Engineer: The site on this ABM domain-containing protein from Fusobacteriaceae mixes greasy side chains with acidic and polar ones. How does an antibody Fv cover the former without stranding the latter?
Target: MILIIAKALVKDESLELFKREALELVKNSRGEDGCIEYSVYEDQEKSSVMTFVEKWEDRAAIEKHEGTEFFKEKIGRLISYSENIEITLNSEVL
Starting Fv: VH: QVQLVETGGGLVQPGGSLRLSCEASEITSFFDAMTWVRQAPGKGLEWVSLIFGDGLTRLSDSLKGRFTVSRDNSKNTMNLEMNSLRAGDTAVYYCARRVLYPSDERFVWGQGTTVTVSS VL: AIQLTQSPSSLSASVGDRVTITCQATHDNRKFYNWYQQKPGKAPKLLIYDVSKLHTGVPSRFSGSGFGTTFTFTISSLQPEDIATYFCHQYGIMYFIFGPGTKVEIK

The two are predicted to dock like this:
Amino acid sequence: MILIIAKALVKDESLELFKREALELVKNSRGEDGCIEYSVYEDQEKSSVMTFVEKWEDRAAIEKHEGTEFFKEKIGRLISYSENIEITLNSEVL
Amino acid sequence: QVQLVETGGGLVQPGGSLRLSCEASEITSFFDAMTWVRQAPGKGLEWVSLIFGDGLTRLSDSLKGRFTVSRDNSKNTMNLEMNSLRAGDTAVYYCARRVLYPSDERFVWGQGTTVTVSS
Amino acid sequence: AIQLTQSPSSLSASVGDRVTITCQATHDNRKFYNWYQQKPGKAPKLLIYDVSKLHTGVPSRFSGSGFGTTFTFTISSLQPEDIATYFCHQYGIMYFIFGPGTKVEIK
Repeated sequence: MILIIAKALVKDESLELFKREALELVKNSRGEDGCIEYSVYEDQEKSSVMTFVEKWEDRAAIEKHEGTEFFKEKIGRLISYSENIEITLNSEVL
Repeated sequence: QVQLVETGGGLVQPGGSLRLSCEASEITSFFDAMTWVRQAPGKGLEWVSLIFGDGLTRLSDSLKGRFTVSRDNSKNTMNLEMNSLRAGDTAVYYCARRVLYPSDERFVWGQGTTVTVSS
Repeated sequence: AIQLTQSPSSLSASVGDRVTITCQATHDNRKFYNWYQQKPGKAPKLLIYDVSKLHTGVPSRFSGSGFGTTFTFTISSLQPEDIATYFCHQYGIMYFIFGPGTKVEIK
């Protein structure tokens, strides 16, 4: 089980476009094999900071997700709307 | 197989143009990226541009409008088009591959190609 | 703005001395910190990746440590072939940033 946390600092002028594309990415990703959780959150104090929370069964599920044309198109747009994106992969502590 | 071979450096007059190319290894993840980094004589390393696995690009803000970066999938190369060149663009230009996910090869560098902008 | 600083900017030490270089970042993204060695006319050579991991073939006298925004590079016993400029490097998805470098010389 792998938890992905992705934080984007979104360009002010692109925030509405970012949210629209992010919601489509979330909806599509939730239907993929090996996706346990996929959600996006807006920081309550800095609305330009958006956080993705993803939970995947294994690395292979993540690689399959990131290899789809849908993902490549959406992530490309999200990157173009952003000043920065940071991603961490986390193992569950058992 | 990883191959990073830069070509296209040389002497050019101010206001001129030059095209650098880098043969790229296979990119397996979107977040694996190719980049150009330059180093002026006696100076540190300066990031120039980034291109992702699907062709999305980023350039340093100071170089927008003069430089562009692109990928030629048929030749598996990354290209840097440099226009309106200035003396301050004189540097060794390195091609590099960045791997974001943990691996033994985090950042693979080419040998560099020299660009000299001089009358 | 994300920036890296290095201290000292240059140093001179004797063969066998312990040498320490500090890199300070303005942003804690917990992304990879690397250390590079660069000799004149050559491309940077990766020595340390993931803060503290020694790259294959790199002598064990080189080490790295740190967390948060402060990272340290150490040469436990300086050798004549270690004369070079050393750079710290932080990167993420959309950015690459290098420290200004530390020149290391032999007395």

Analyst: Numbering is sequential along each chain. Heavy-chain F30, F31, F52 and L56 cover a helical patch including target F71, I75 and I79, while light-chain I93, M94 and Y95 lie against a strand around target I85. Every structure and outcome here comes from computational prediction, not from experiment.

Engineer: What does heavy-chain S29F+R58N do?

Analyst: It ranks worse than the start. S29 only grazes target E66, and R58 has no stable contact. The mutant cannot be placed reliably, so contacts offer no explanation.

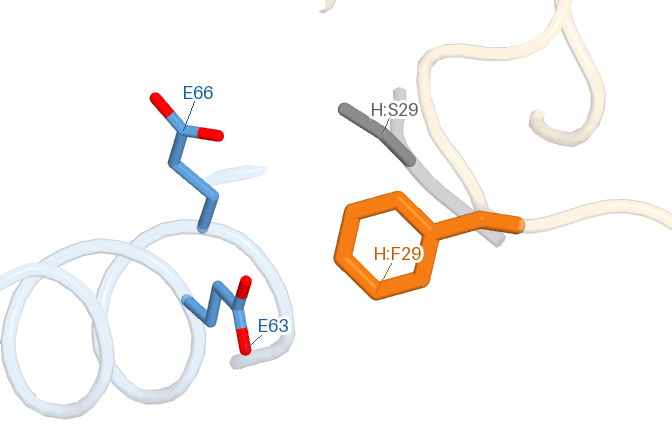
Heavy-chain S29F overlaid on the earlier pose near target E63 and E66, with the old side chain gray, the new one orange and target residues blue. Throughout, dashed lines are the polar contacts of just the one model drawn; some don't hold up in repeat predictions, and the text doesn't count them.

Engineer: And heavy-chain F30W+L56V?

Analyst: The predicted effect is negative. F30 rests on target I75 and I79, and L56 on G76 and I79. A larger ring and a shorter branch may fit that surface poorly, though the mutant's pose is uncertain.

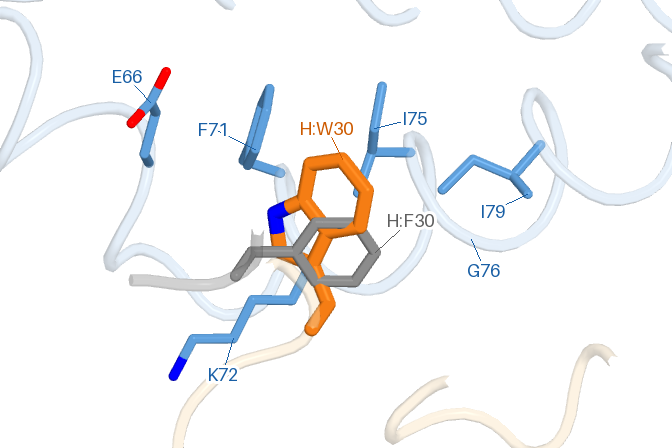
Heavy-chain F30W near target F71, I75 and I79.

Engineer: How about heavy-chain F31E+F52Y?

Analyst: Predicted binding is reduced, and no dependable pose emerges. F31 sits against target E66, F71, I75 and I87, and F52 against I79. Glutamate would put a charge among hydrophobic groups and beside another acid, a plausible cost, but the added hydroxyl could also matter.

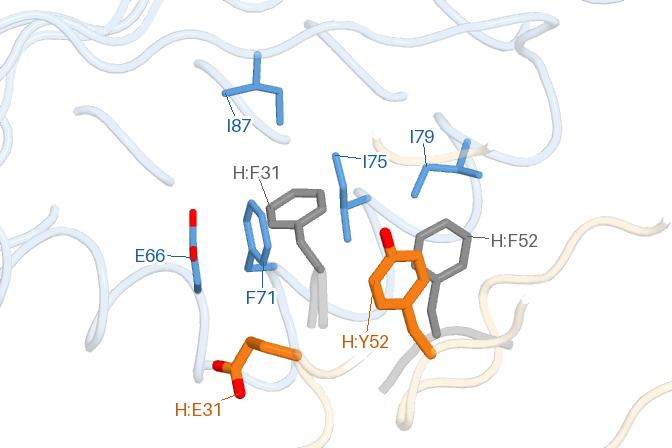
Heavy-chain F31E+F52Y overlaid on the earlier pose near target E66, F71, I75, I79 and I87.

Engineer: What if the pair is heavy-chain F31Y+Y101D?

Analyst: That is expected to hurt. Y101 hydrogen-bonds to target E66 and touches L89; aspartate might repel E66 instead. Y31 keeps a ring but adds polarity. With the pose unresolved, either could be responsible.

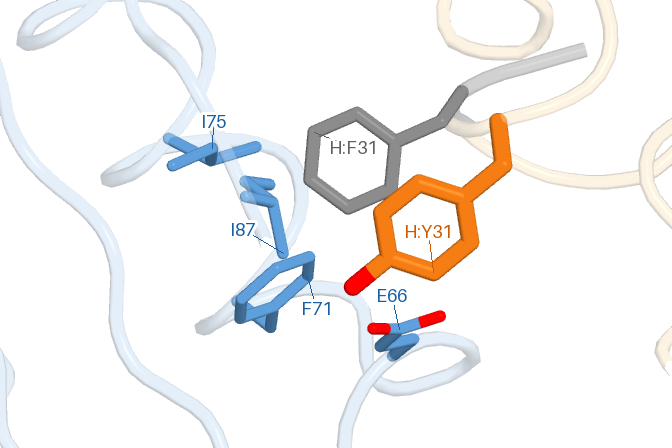
Heavy-chain F31Y overlaid on the earlier pose near target E66, F71, I75 and I87.

Engineer: What happens with light-chain H27D alone?

Analyst: Predicted binding is essentially unchanged. The histidine's hydrogen bond to target E86 disappears and aspartate finds no lasting partner, suggesting that bond contributes little. The start remains the current lead.

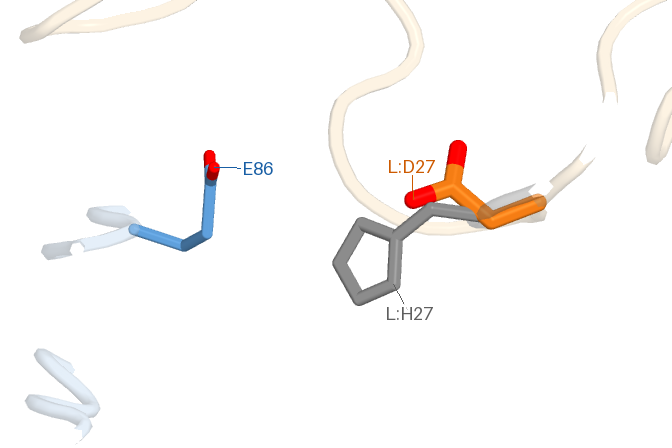
Light-chain H27D near target E86.

Engineer: Where does light-chain G92S+I93V land?

Analyst: It ranks better and becomes the current lead. Glycine had no stable contact, whereas serine hydrogen-bonds to target N84, and the smaller valine still covers I85 and I87. The heavy-chain P102 backbone also gains a bond to target R59, and light-chain M94 reaches E83. Adding a polar contact while preserving packing may explain the gain.

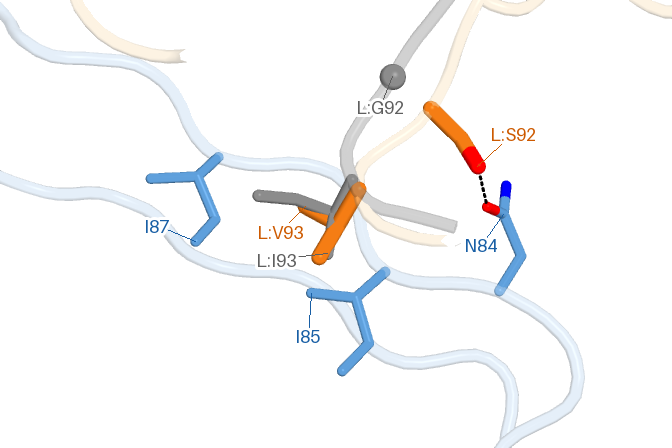
Light-chain G92S+I93V beside target N84, I85 and I87.

Engineer: On that background, what about heavy-chain S29T+F30L?

Analyst: It ranks far worse, without a trustworthy pose. In the current lead, S29 hydrogen-bonds to target E66 and F30 covers I75 and I79. Threonine's branch could disturb that bond, or leucine could offer too little surface.

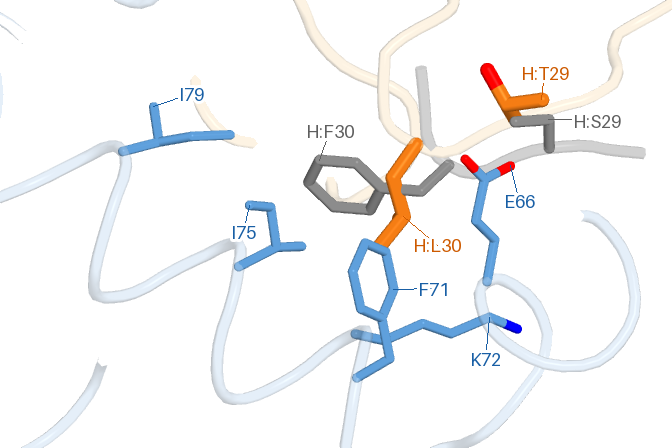
Heavy-chain S29T+F30L near target E66, I75 and I79.

Engineer: How does heavy-chain F31L+R58S fare?

Analyst: It is expected to reduce affinity. Leucine only skims target E66, I75 and I79, losing the ring's packing on F71 and I87. S58 gives up arginine's faint touch on target S82, and the recently gained bonds to R59 and N84 vanish. Hydrophobicity alone seems insufficient at heavy-chain 31, though the mutations are not separated.

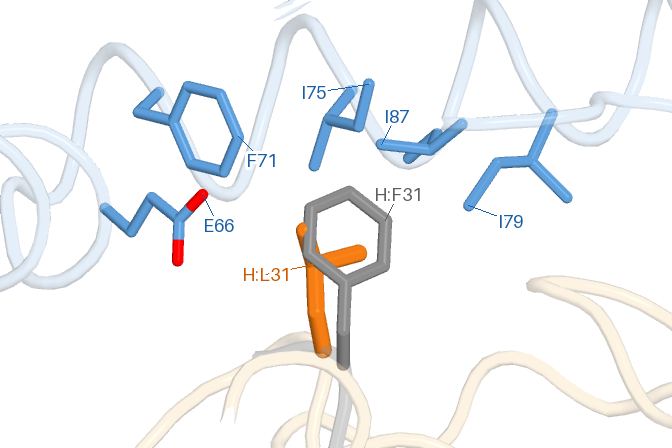
Heavy-chain F31L near target E66, F71, I75, I79 and I87.

Engineer: And heavy-chain F31I + light-chain F32Y?

Analyst: The predicted effect is strongly negative, and the pose is unreliable. Light-chain F32 only brushes target I87, while heavy-chain F31 is well packed. I suspect the loss of the heavy-chain ring, since branched isoleucine has a very different shape.

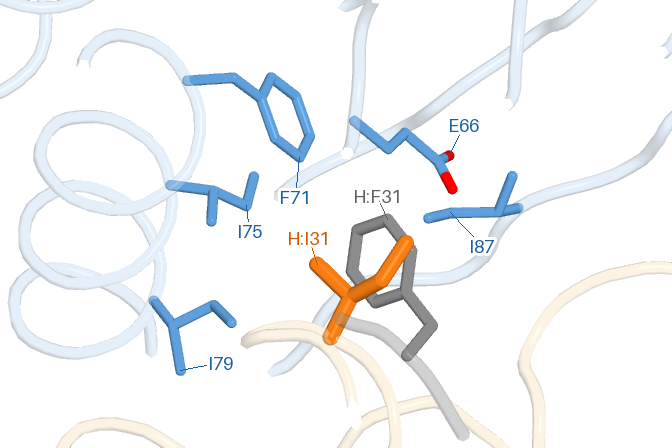
Heavy-chain F31I near target F71, I75 and I87.

Engineer: What comes of light-chain M94N?

Analyst: Predicted binding is improved, making this the current lead. Methionine lay across target I79 and S82 through I85; asparagine hydrogen-bonds to the backbone of I79 and S82. Its amide apparently suits the backbone exposed between helix and strand.

The pose also shifts. Heavy-chain F30 gains target F71, L100 gains I85 and R98 bonds to N84, while F31 and Y101 leave target E66.

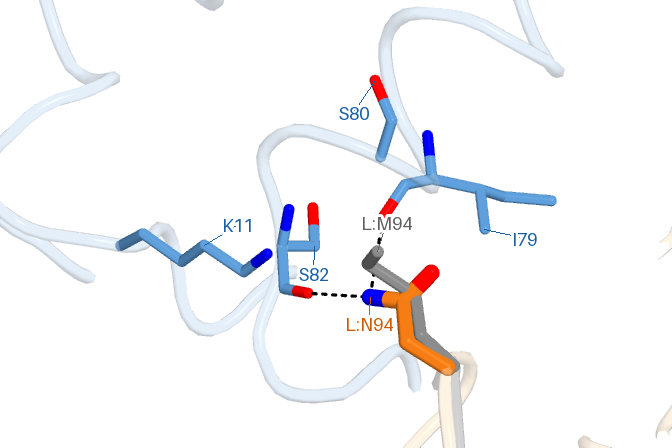
Light-chain M94N near target I79, S80 and S82, with the old binder overlaid on the new pose.

Engineer: In that pose, what does heavy-chain F30W + light-chain S92R do?

Analyst: This mutant ranks far worse and has no credible placement. Heavy-chain F30 fits against target F71 and I75, and light-chain S92 bonds to the backbone of E83. Both replacements are bulkier, so crowding is possible at either site.

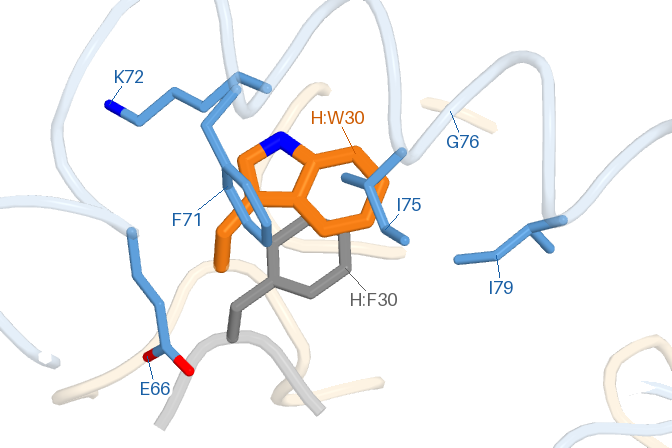
Heavy-chain F30W near target F71, I75 and I79.

Engineer: What about heavy-chain R58L+L100Y?

Analyst: The pair is expected to hurt. L58 settles on target I79, which arginine only grazed. L100 covered target I85 and I87 and paired backbones with I87; tyrosine still touches I87 and bonds to its backbone, but leaves I85.

The pose moves, restoring contacts with target E66 and switching light-chain H27 from target E83 to N84. Heavy-chain R98 loses target N84, and light-chain R30 loses L9. The strand contacts may be worth more than those gained.

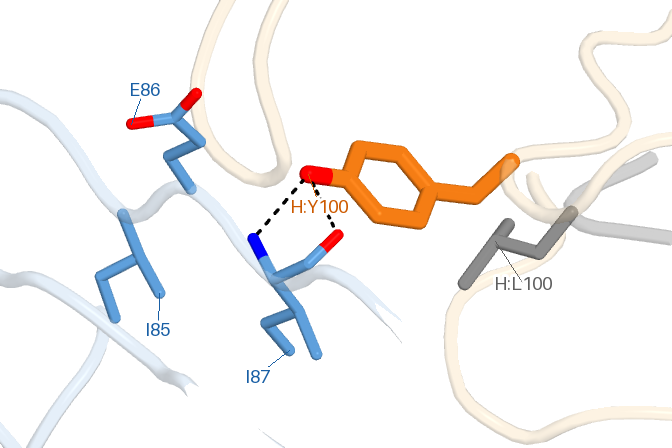
Heavy-chain L100Y beside target I85, E86 and I87, with the old binder overlaid on the new pose.

Engineer: And heavy-chain S29F+T57P?

Analyst: It ranks far better and takes over as the current lead. Neither original residue holds a contact here; F29 just brushes target R59, and P57 makes no stable contact. Their neighbours gain, with heavy-chain F30 reaching target E66 and R58 packing on I79.

Proline may stiffen its loop, but the direct contacts hardly explain so large a change. S29F also appeared in a losing mutant, so its partner or the background evidently matters.

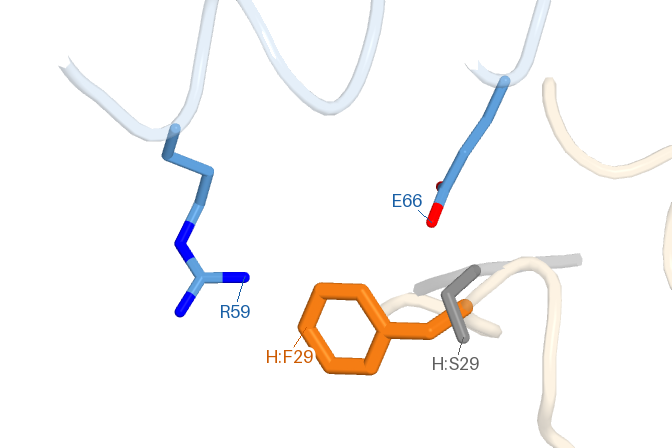
Heavy-chain S29F near target R59 and E66.

Engineer: How does heavy-chain R98H + light-chain R30G compare?

Analyst: It ranks about the same, so the current lead stays. Heavy-chain 98 loses its bond to target N84, and light-chain 30 loses its packing on L9 and bond to S48. These contacts look dispensable, perhaps because ordering long, flexible arginines offsets their benefit.

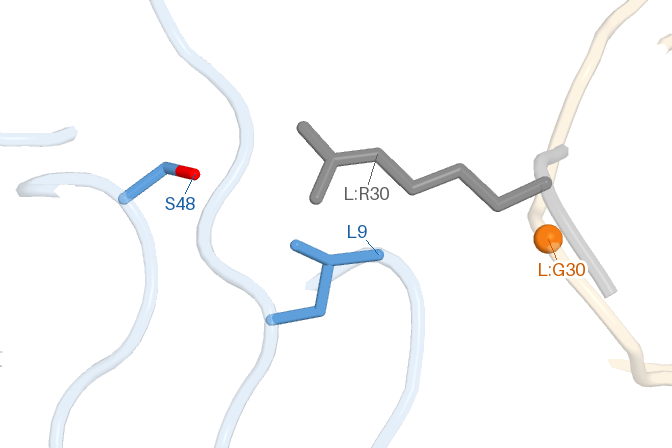
Light-chain R30G near target L9 and S48.

Engineer: What is the result for heavy-chain P102K + light-chain F32Y?

Analyst: It is expected to enhance affinity and is carried forward. Light-chain Y32 keeps phenylalanine's packing on target N84 and E86 and adds a hydrogen bond to E86. Heavy-chain K102 trades proline's packing on target T88 for a glancing touch on I87. Light-chain D50 also no longer sits close to target E86, probably easing repulsion. The hydroxyl is an attractive explanation, but F32Y is never tested alone.

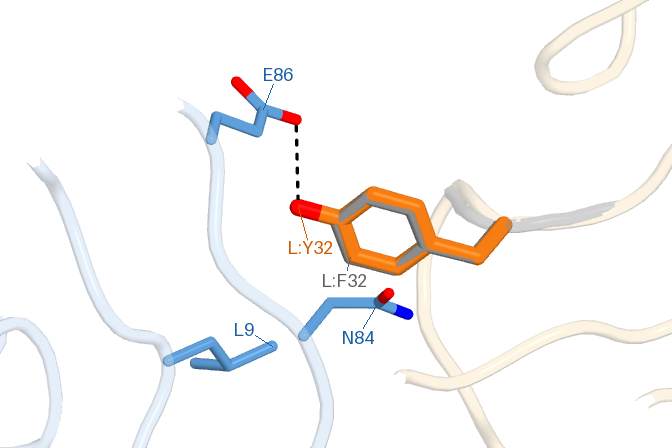
Light-chain F32Y near target L9, N84 and E86.

Engineer: Which design is best overall?

Analyst: That one, combining heavy-chain S29F+T57P+P102K with light-chain F32Y+G92S+I93V+M94N. It ranks far better than the start, with a confidently predicted interface.
Final Fv: VH: QVQLVETGGGLVQPGGSLRLSCEASEITFFFDAMTWVRQAPGKGLEWVSLIFGDGLPRLSDSLKGRFTVSRDNSKNTMNLEMNSLRAGDTAVYYCARRVLYKSDERFVWGQGTTVTVSS VL: AIQLTQSPSSLSASVGDRVTITCQATHDNRKYYNWYQQKPGKAPKLLIYDVSKLHTGVPSRFSGSGFGTTFTFTISSLQPEDIATYFCHQYSVNYFIFGPGTKVEIK

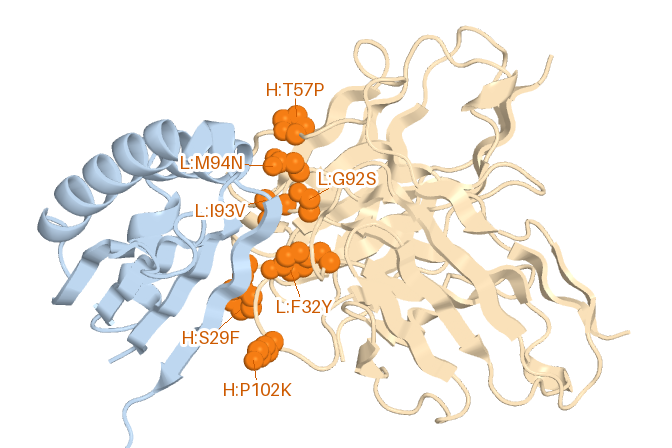
The whole final complex, with the target pale blue, the binder pale orange and side chains that differ from the start as orange spheres.

Engineer: So what does this target want from a binder?

Analyst: The predictions favor hydrophobic cover on the helix and hydrogen bonds along the strand. Heavy-chain F30, F31 and F52 supply rings for target F71, I75 and I79, while heavy-chain L100 and light-chain V93 supply aliphatic packing on I85 and backbone pairing with the strand.

Small polar residues suit light-chain 92 and 94, which bond to the target backbone at I79, S82 and E83; M94N is the only gain isolated to a single mutation. Target E86 is met by a hydroxyl from light-chain Y32 and a positive charge from light-chain K31.

The predictions argue against replacing heavy-chain F30, F31 or R58, adding bulk at heavy-chain 100 or light-chain 92, and placing acids near target E66, although all these warnings come from paired mutations.